Mutations in an antibody Fv designed against Prp

The target was the ribosomal processing cysteine protease Prp from Furfurilactobacillus.

Target sequence: MIKVDISRNAKRQPVRFVMTGHAGAGDYGEDIVCAAASVLAITTVNALDEIAGVHPTISSDDDNGGFLEVVINDRNQAAETILATFILGMTQVAQKYTQFVTISDGHIN

Starting heavy (HC) and light (LC) variable domains, each numbered sequentially: VH: EVKLVESEGGLVQPGSSMKFSCTASGFTFSKYDMAWVRQVPGKGLEWVANINSKGDKTDYLDSLKSRFIISRDNAKNILYLQMSSLKSEDTATYYCARQKTFSVLAYWGQGTTLTVSS VL: DIVMTQSQKFMSTSVGDRVSVTCKASQNSIFGTAWYQQKPGQSPKALIYSTVNRASGVPDRFTGSGSGTDFTLTINNVQSEDLAYFCQQSYKRRFTFGGGTKLEIK

Modelled complex:
């Protein structure tokens, strides 16, 4: 199962997203969902850099089971649109494939 | 035009220290993660270290972690590599590089050669 | 950490040929594979990032592909210079390069 955690600031702007999950032998349906989630995440990282001109802090940390952590340090309107598109896409994937993807979207106090 | 220029190389004895600098121009230096990569003559590429845009997160090749320090001065647009306790196996051409996320090292300097020899 | 293996250290080819340089990763990386070209006496130049994307100014005769842990740089219309090609992936903020493949033009 892939878990997507969205963290937001007091203005409800996304400031961090973390994707965790196990890469392993799975059914065909799990492979499609893993591919969809991975493409959304990587395309978002590339778009932040290439389209918005912002450069988030990125890591992958298997110690916590995470395969991607993205922290948004700089913001502009293009970055907000790209991040909103990411959250929309991941929400739709999670709603369609509830057995394989969960999304948690919350505030940072 | 993105431009990365490493400081002059040198010949040093084993056990010596040396510091390379890399002067960046043509882009907003403080927005990019940076790396050092080295290449032994006639051999492959070896990543040495990287540093994030703010300068507060660094990573090193494990065998070099105790002897090499990467740092940056965002006010002067300079990346540094401090090397201590140099060994003959540290003989290489050292490249400064600008990261495009962790996907690629998109821009490289011309390289600077360190020779560690008795 | 990821080990990047380029099992062929040398490949013979001719000008105008289509050649494929291969690279195997010990595990999958979400950042994909980058490919670099190095001419003798010069610094490396980025060709491909994220497995399939050409870097700025790179001609379309260079094509990246791959899935899982197997990656390929396809070079159409090979030019008349001795060139080396390196693959690379990143894992836990660290970069790992393949050992390189040198094209020898006959």
């Amino acid at each position: 199962m892939i878990k997507v955690d969205i963290s937001r600031n007091a203005k409800r702007q996304p400031v961090r997203f973390v994707m965790t999950g196990h890469a392993g032998a799975g059914d065909y349906g799990e492979d499609i969902v893993c591919a969809a989630a991975s493409v959304l995440a990587i395309t978002t990282v590339n778009a932040l850099d290439e389209i918005a001109g912002v450069h988030p802090t990125i890591s992958s940390d298997d110690d916590n089971g995470g395969f991607l952590e993205v922290v948004i340090n700089d913001r502009n309107q293009a970055a907000e649109t790209i991040l909103a598109t990411f959250i929309l896409g991941m929400t739709q994937v999670a709603q369609k494939y509830t057995q394989f993807v969960t999304i948690s979207d919350g505030h940072i106090n | 035009e993105v431009k990365l220029v490493e400081s002059e190389g040198g010949l040093v004895q084993p056990g010596s220290s040396m510091k390379f600098s890399c002067t960046a121009s043509g882009f907003t230096f403080s927005k990019y993660d940076m790396a050092w990569v080295r290449q032994v003559p006639g051999k492959g590429l070896e990543w040495v270290a990287n540093i994030n845009s703010k300068g507060d997160k660094t990573d090193y090749l494990d065998s070099l972690k105790s002897r090499f320090i990467i740092s940056r001065d965002n006010a002067k647009n300079i990346l540094y590599l401090q090397m201590s306790s140099l060994k003959s196996e540290d003989t290489a051409t050292y490249y400064c590089a600008r990261q495009k996320t962790f996907s690629v090292l998109a821009y490289w300097g011309q390289g600077t050669t360190l020779t560690v020899s008795s | 950490d990821i080990v990047m293996t380029q099992s062929q250290k040398f490949m013979s080819t001719s000008v105008g040929d289509r050649v494929s340089v291969t690279c195997k990763a010990s595990q999958n990386s979400i950042f994909g594979t980058a490919w670099y070209q190095q001419k003798p006496g010069q610094s490396p130049k980025a060709l491909i990032y994220s497995t399939v994307n050409r870097a700025s100014g790179v001609p379309d005769r260079f094509t990246g592909s791959g899935s899982g842990t197997d990656f390929t740089l396809t070079i159409n219309n090979v030019q008349s210079e001795d060139l080396a090609y390196f693959c690379q992936q990143s894992y836990k903020r660290r970069f790992t390069f393949g050992g390189g493949t040198k094209l020898e033009i006959k």

All structures and binding effects were computed rather than measured.

(1) HC Thr101 to Ala with LC Tyr91 to His improved predicted binding, and this mutant became the baseline. Unlike the starting design, it could be placed on the target with confidence. HC Ala101 lay against target Asp49, and LC His91 grazed target Ser60, Asp61 and Asp62. Neither mutation was tested alone.

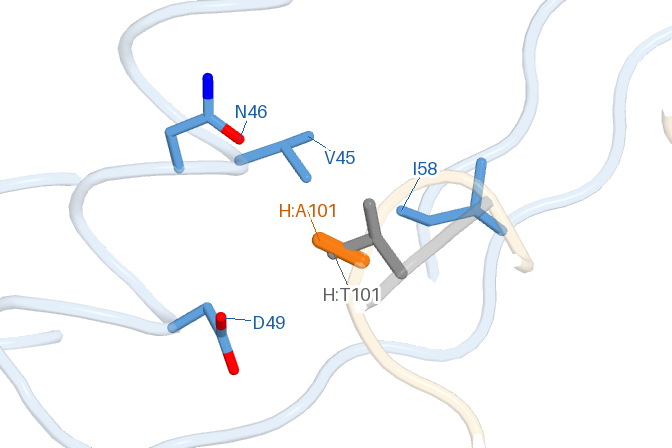
HC Thr101 (gray) to Ala (orange), with target Val45, Asn46, Asp49 and Ile58 (blue). Each close-up shows one of several predicted models, with close polar atoms joined by dashes; the discussion ignores those that don't recur across predictions.

(2) A mutant combining HC Ser53 to Gln, HC Thr58 to Ile, LC Arg93 to Asn and LC Phe95 to Leu was the stronger predicted binder and replaced the baseline. HC Ser53 had only brushed target Asn73; the longer Gln rested against it and hydrogen-bonded to the target His55 backbone, a plausible contribution. LC Asn93 exchanged packing against target Ser59 for faint contact with Ile58 and Ser60. The other two positions made no lasting contact.

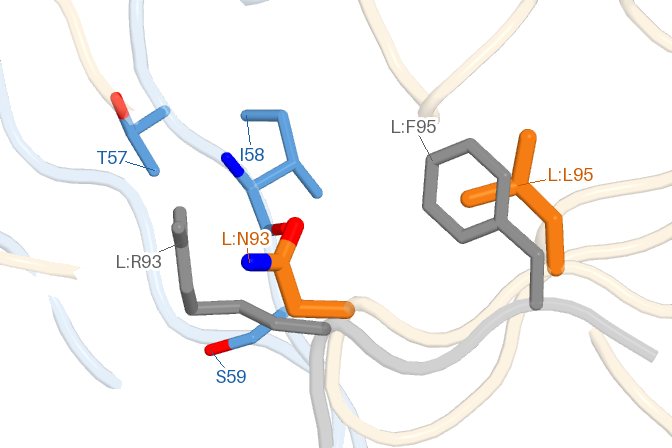
LC Arg93 to Asn and Phe95 to Leu, with target Thr57, Ile58 and Ser59.

(3) Modelling HC Lys31 to Leu, HC Tyr32 to Phe, HC Asp33 to Arg and LC Gln27 to Ser suggested far poorer binding, with no reliable placement, and the baseline stood. The HC mutations removed groups that had formed a salt bridge to target Asp74 and hydrogen bonds to target His55 and Thr57, losses that may have mattered together.

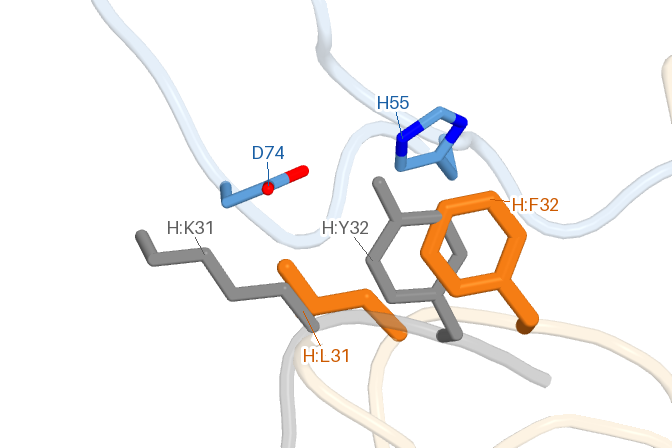
HC Lys31 to Leu and Tyr32 to Phe, with target His55 and Asp74.

(4) With HC Lys31 to Arg, HC Ala101 to Glu, LC Tyr49 to Phe and LC Lys92 to Tyr, predicted binding was greatly diminished, and the mutant was dropped. No dependable complex emerged. LC Phe49 lacked the hydroxyl for bonding to target Glu50, LC Tyr92 lacked the charge that had paired with target Asp63, and HC Glu101 may have been repelled by target Asp49.

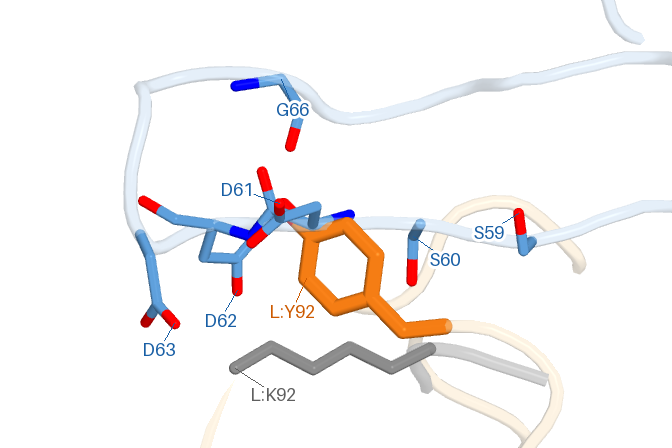
LC Lys92 to Tyr, overlaid on the baseline pose, with target Ser59 through Asp63.

(5) After HC Gln53 to Tyr, predicted affinity roughly held, and Gln was retained. Tyr gave up the bond to the target His55 backbone but contacted target Thr57 and hydrogen-bonded to Asn73, apparently an even trade.

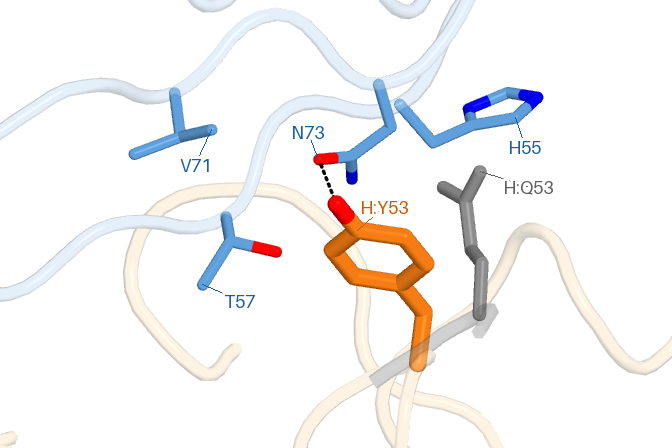
HC Gln53 to Tyr, with target His55, Thr57 and Asn73.

(6) With HC Asp33 to Ala, Asn52 to Ser and Val104 to Tyr in place, the baseline was outperformed in predicted binding and replaced. HC Ala33 lost a hydrogen bond to target Thr57, HC Ser52 still only skimmed that residue, and HC Tyr104 made no stable contact. The benefit may have been indirect: HC Gln53 now bonded to target Thr57, and LC Ile30 met target His22 and Ile42.

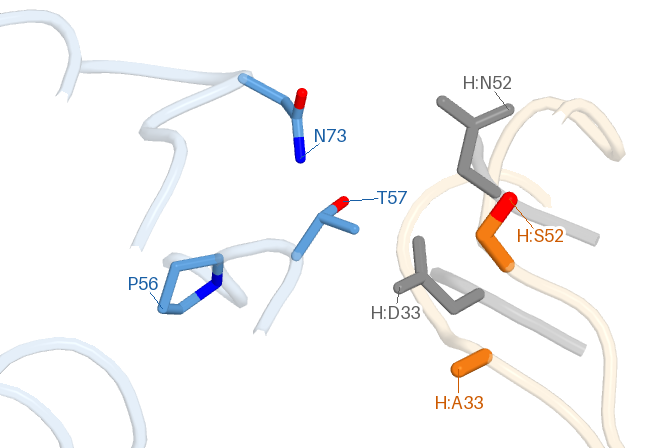
HC Asp33 to Ala and Asn52 to Ser, with target Pro56, Thr57 and Asn73.

(7) HC Gln99 to Leu, HC Ala106 to Asp and LC Arg94 to Lys together improved predicted binding and were carried forward. None of these positions consistently touched the target before or after, so their contacts did not explain the gain. Elsewhere, HC Tyr104 gained a hydrogen bond to target Glu50, and HC Phe102 traded target Ile42 and Val45 for Thr57.

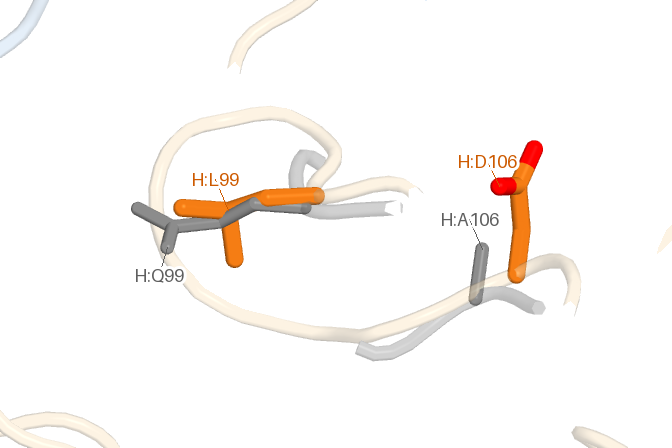
HC Gln99 to Leu and Ala106 to Asp, with no target residue near enough to draw.

(8) The mutant bearing HC Ser52 to Tyr, LC Ile30 to Met and LC Asn93 to Thr was a much weaker predicted binder and was discarded. Its position on the target was uncertain. LC Ile30 had contacted target Ile42, and LC Asn93 had hydrogen-bonded to the target backbone at Ile58 and Ser60, which the shorter, branched Thr may have been unable to do.

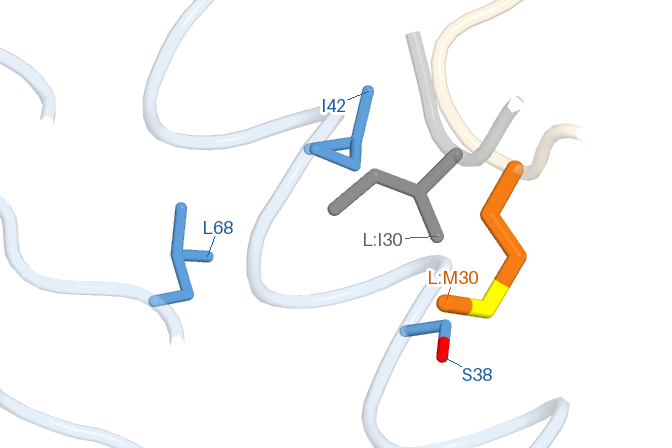
LC Ile30 to Met, overlaid on the baseline pose, with target Ser38, Ile42 and Leu68.

(9) Modelling LC Tyr49 to Met suggested far poorer binding, so Tyr stayed. This framework residue had lain against target Glu50, whereas Met found no steady partner, and the neighboring LC Ser50 lost its hydrogen bond to target Asn46. The rigid ring probably supported this patch better than a flexible chain.

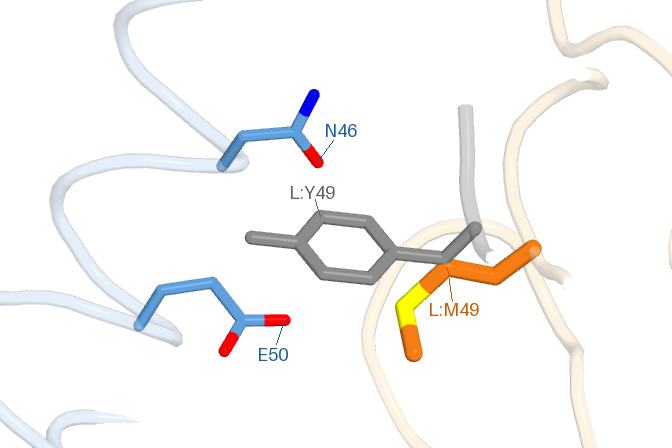
LC Tyr49 to Met, with target Asn46 and Glu50.

(10) With LC Tyr49 to Leu, predicted binding was diminished, though less than with Met, and the baseline remained. Leu also lost contact with target Glu50, and HC Tyr104 no longer bonded to it. Hydrophobic bulk alone seemed insufficient beside this acidic residue.

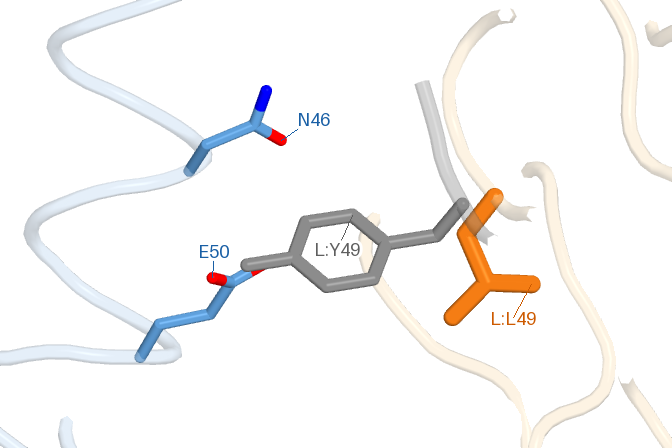
LC Tyr49 to Leu, with target Asn46 and Glu50.

(11) After HC Phe102 to Leu, LC Phe31 to Leu, LC Tyr49 to His and LC Asn93 to Arg, predicted affinity was about the same, and none was adopted. HC Leu102 shifted from target Thr57 and Ile58 to the helical Ile42, Val45 and Asn46. LC Leu31 lost target Ile42 and Ile58 but kept Ser60, and LC Arg93 kept the bond to the target Ile58 backbone. LC His49 merely grazed target Asn46, so losing Tyr was tolerable in this combination.

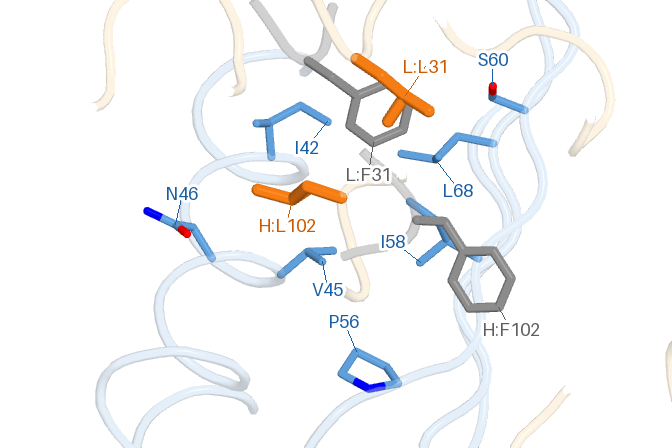
HC Phe102 to Leu and LC Phe31 to Leu, with target Ile42, Val45, Asn46, Ile58 and Ser60.

(12) With HC Lys100 to Arg, HC Phe102 to Trp and LC Ile30 to Trp, the baseline was roughly matched in predicted binding and was kept. HC Arg100 preserved the salt bridges to target Asp49 and Glu50, and HC Trp102 added a bond to the target Pro56 backbone. LC Trp30 spread beyond target Ile42 to Met19, His22, Ser38, Phe67 and Leu68. The larger side chains fitted, but their extra contacts brought no evident benefit.

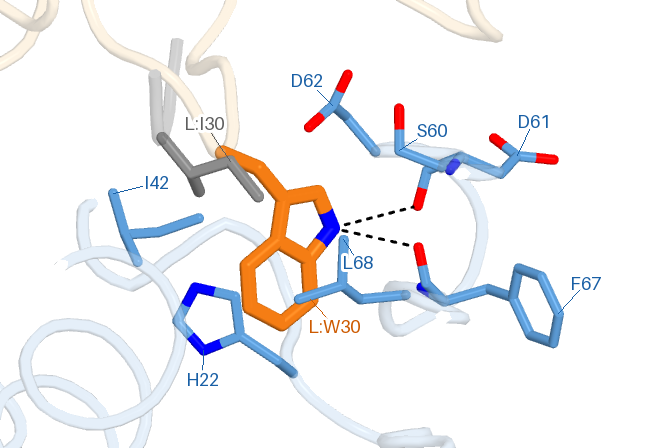
LC Ile30 to Trp, with target His22, Ile42, Phe67 and Leu68.

(13) Modelling HC Lys57 to Gly, HC Phe102 to Gly and LC Ser50 to Asp suggested much poorer binding, and the mutant was dropped. The glycines gave up packing along the target strand from Thr57 to Ser59 and may have loosened their loops. LC Asp50 still bonded to target Asn46 but brought negative charge toward an acidic helix.

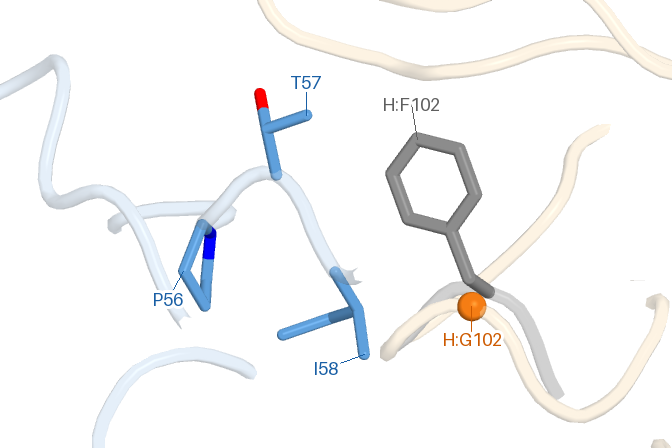
HC Phe102 to Gly, with target Pro56, Thr57 and Ile58.

(14) With HC Ser52 to Gln and Phe102 to Met, predicted binding was roughly preserved, and the baseline stood. HC Gln52 reached the target Ile58 backbone, perhaps offsetting the lost bond between HC Gln53 and target Thr57. HC Met102 still packed against target Ile58, suggesting that an aromatic ring was dispensable there.

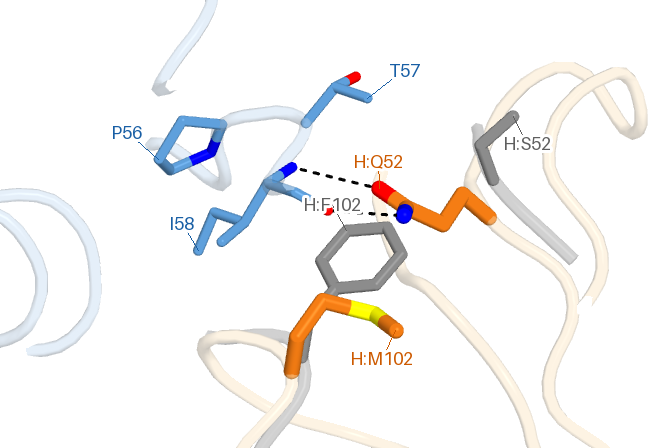
HC Ser52 to Gln and Phe102 to Met, with target Pro56, Thr57 and Ile58.

(15) HC Gln53 to Tyr with LC Tyr49 to Gly severely impaired predicted binding and was not kept. The mutant could not be reliably positioned. HC Tyr53 had been tolerated earlier, which pointed to the loss of LC Tyr49 against target Glu50. However, HC Gln53 by now bonded to target Pro56 and Thr57 as well as His55, so either mutation could have contributed.

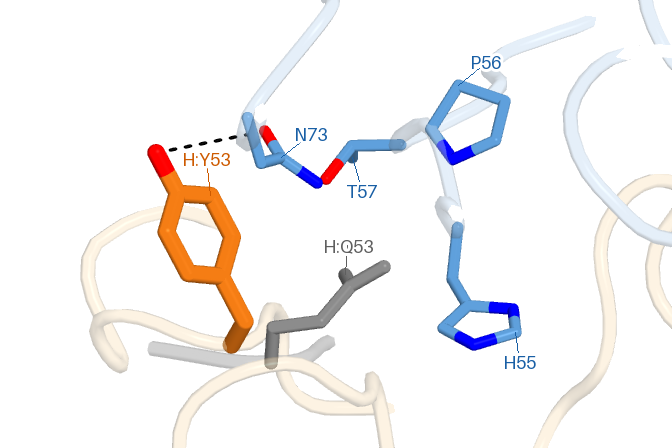
HC Gln53 to Tyr, with target His55, Pro56, Thr57 and Asn73.

(16) The mutant carrying LC Tyr49 to Lys, Lys92 to Asn and Asn93 to Gly was a far weaker predicted binder and was set aside. LC Lys49 formed a salt bridge with target Glu50. This was probably outweighed as LC Asn92 traded the salt bridge to target Asp63 for backbone bonds and LC Gly93 lost the hydrogen bonds to target Ile58 and Ser60.

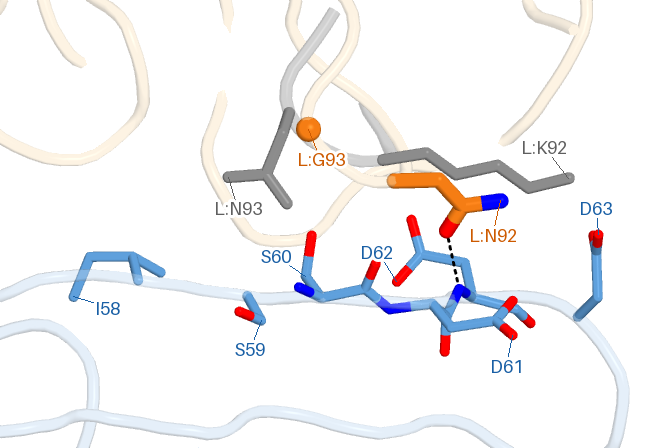
LC Lys92 to Asn and Asn93 to Gly, with target Ile58 through Asp63.

(17) After HC Ser52 to Thr, Lys100 to Asp and Tyr104 to Lys, predicted affinity fell sharply, and the baseline remained. HC Thr52 packed against target Thr57, but HC Lys104 lost the bond to target Glu50. HC Asp100 replaced salt bridges to target Asp49 and Glu50 with a like charge beside Asp49, a likely source of repulsion.

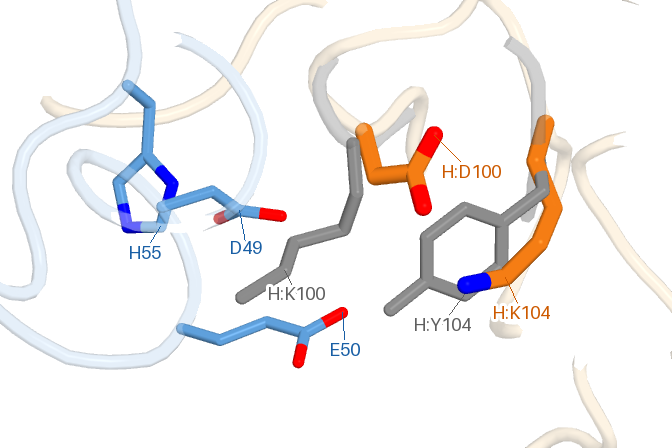
HC Lys100 to Asp and Tyr104 to Lys, with target Asp49, Glu50 and His55.

(18) With LC Ser50 to Gln, the baseline was outperformed in predicted binding and replaced. Both side chains hydrogen-bonded to target Asn46. LC Phe31 exchanged target Ser60 for Leu68, while HC Lys100 and Tyr104 lost their bonds to target Glu50. The longer amide may have offered better geometry, but the contacts did not clearly explain the gain.

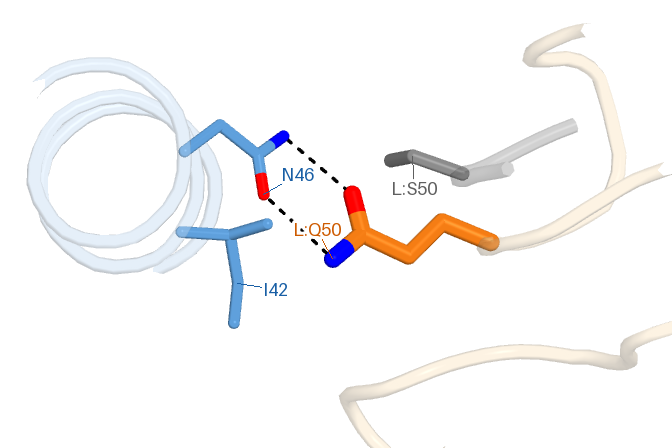
LC Ser50 to Gln, with target Ile42 and Asn46.

Mutant 18, which also carried the mutations of mutants 1, 2, 6 and 7, was the best overall, with a confidently modelled interface and far better predicted binding than the start.

Final sequence: VH: EVKLVESEGGLVQPGSSMKFSCTASGFTFSKYAMAWVRQVPGKGLEWVANISQKGDKIDYLDSLKSRFIISRDNAKNILYLQMSSLKSEDTATYYCARLKAFSYLDYWGQGTTLTVSS VL: DIVMTQSQKFMSTSVGDRVSVTCKASQNSIFGTAWYQQKPGQSPKALIYQTVNRASGVPDRFTGSGSGTDFTLTINNVQSEDLAYFCQQSHKNKLTFGGGTKLEIK

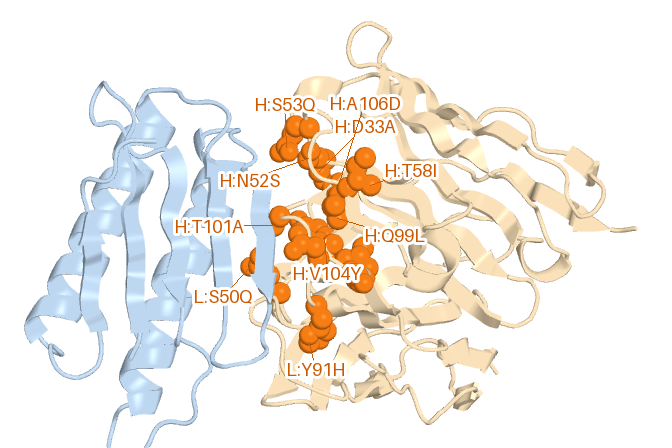
The final complex, with the target pale blue, the binder pale orange and mutated side chains as orange spheres.

The predictions favored positive charges at HC Lys31, HC Lys100 and LC Lys92, facing target Asp74, Asp49 and Asp63, respectively. They favored amides at HC Gln53 and LC Asn93 for bonding to the target backbone, and at LC Gln50 for target Asn46. HC Tyr32 and LC Tyr49 met target His55 and Glu50. Hydrophobic HC Phe102, LC Ile30 and LC Phe31 covered target Ile42, Ile58 and Leu68, where added bulk showed no advantage. The predictions disfavored Met or Leu at LC 49 and, on the evidence of combined mutations only, acidic residues near target Asp49, loss of the charge at LC 92, and glycine at contact positions.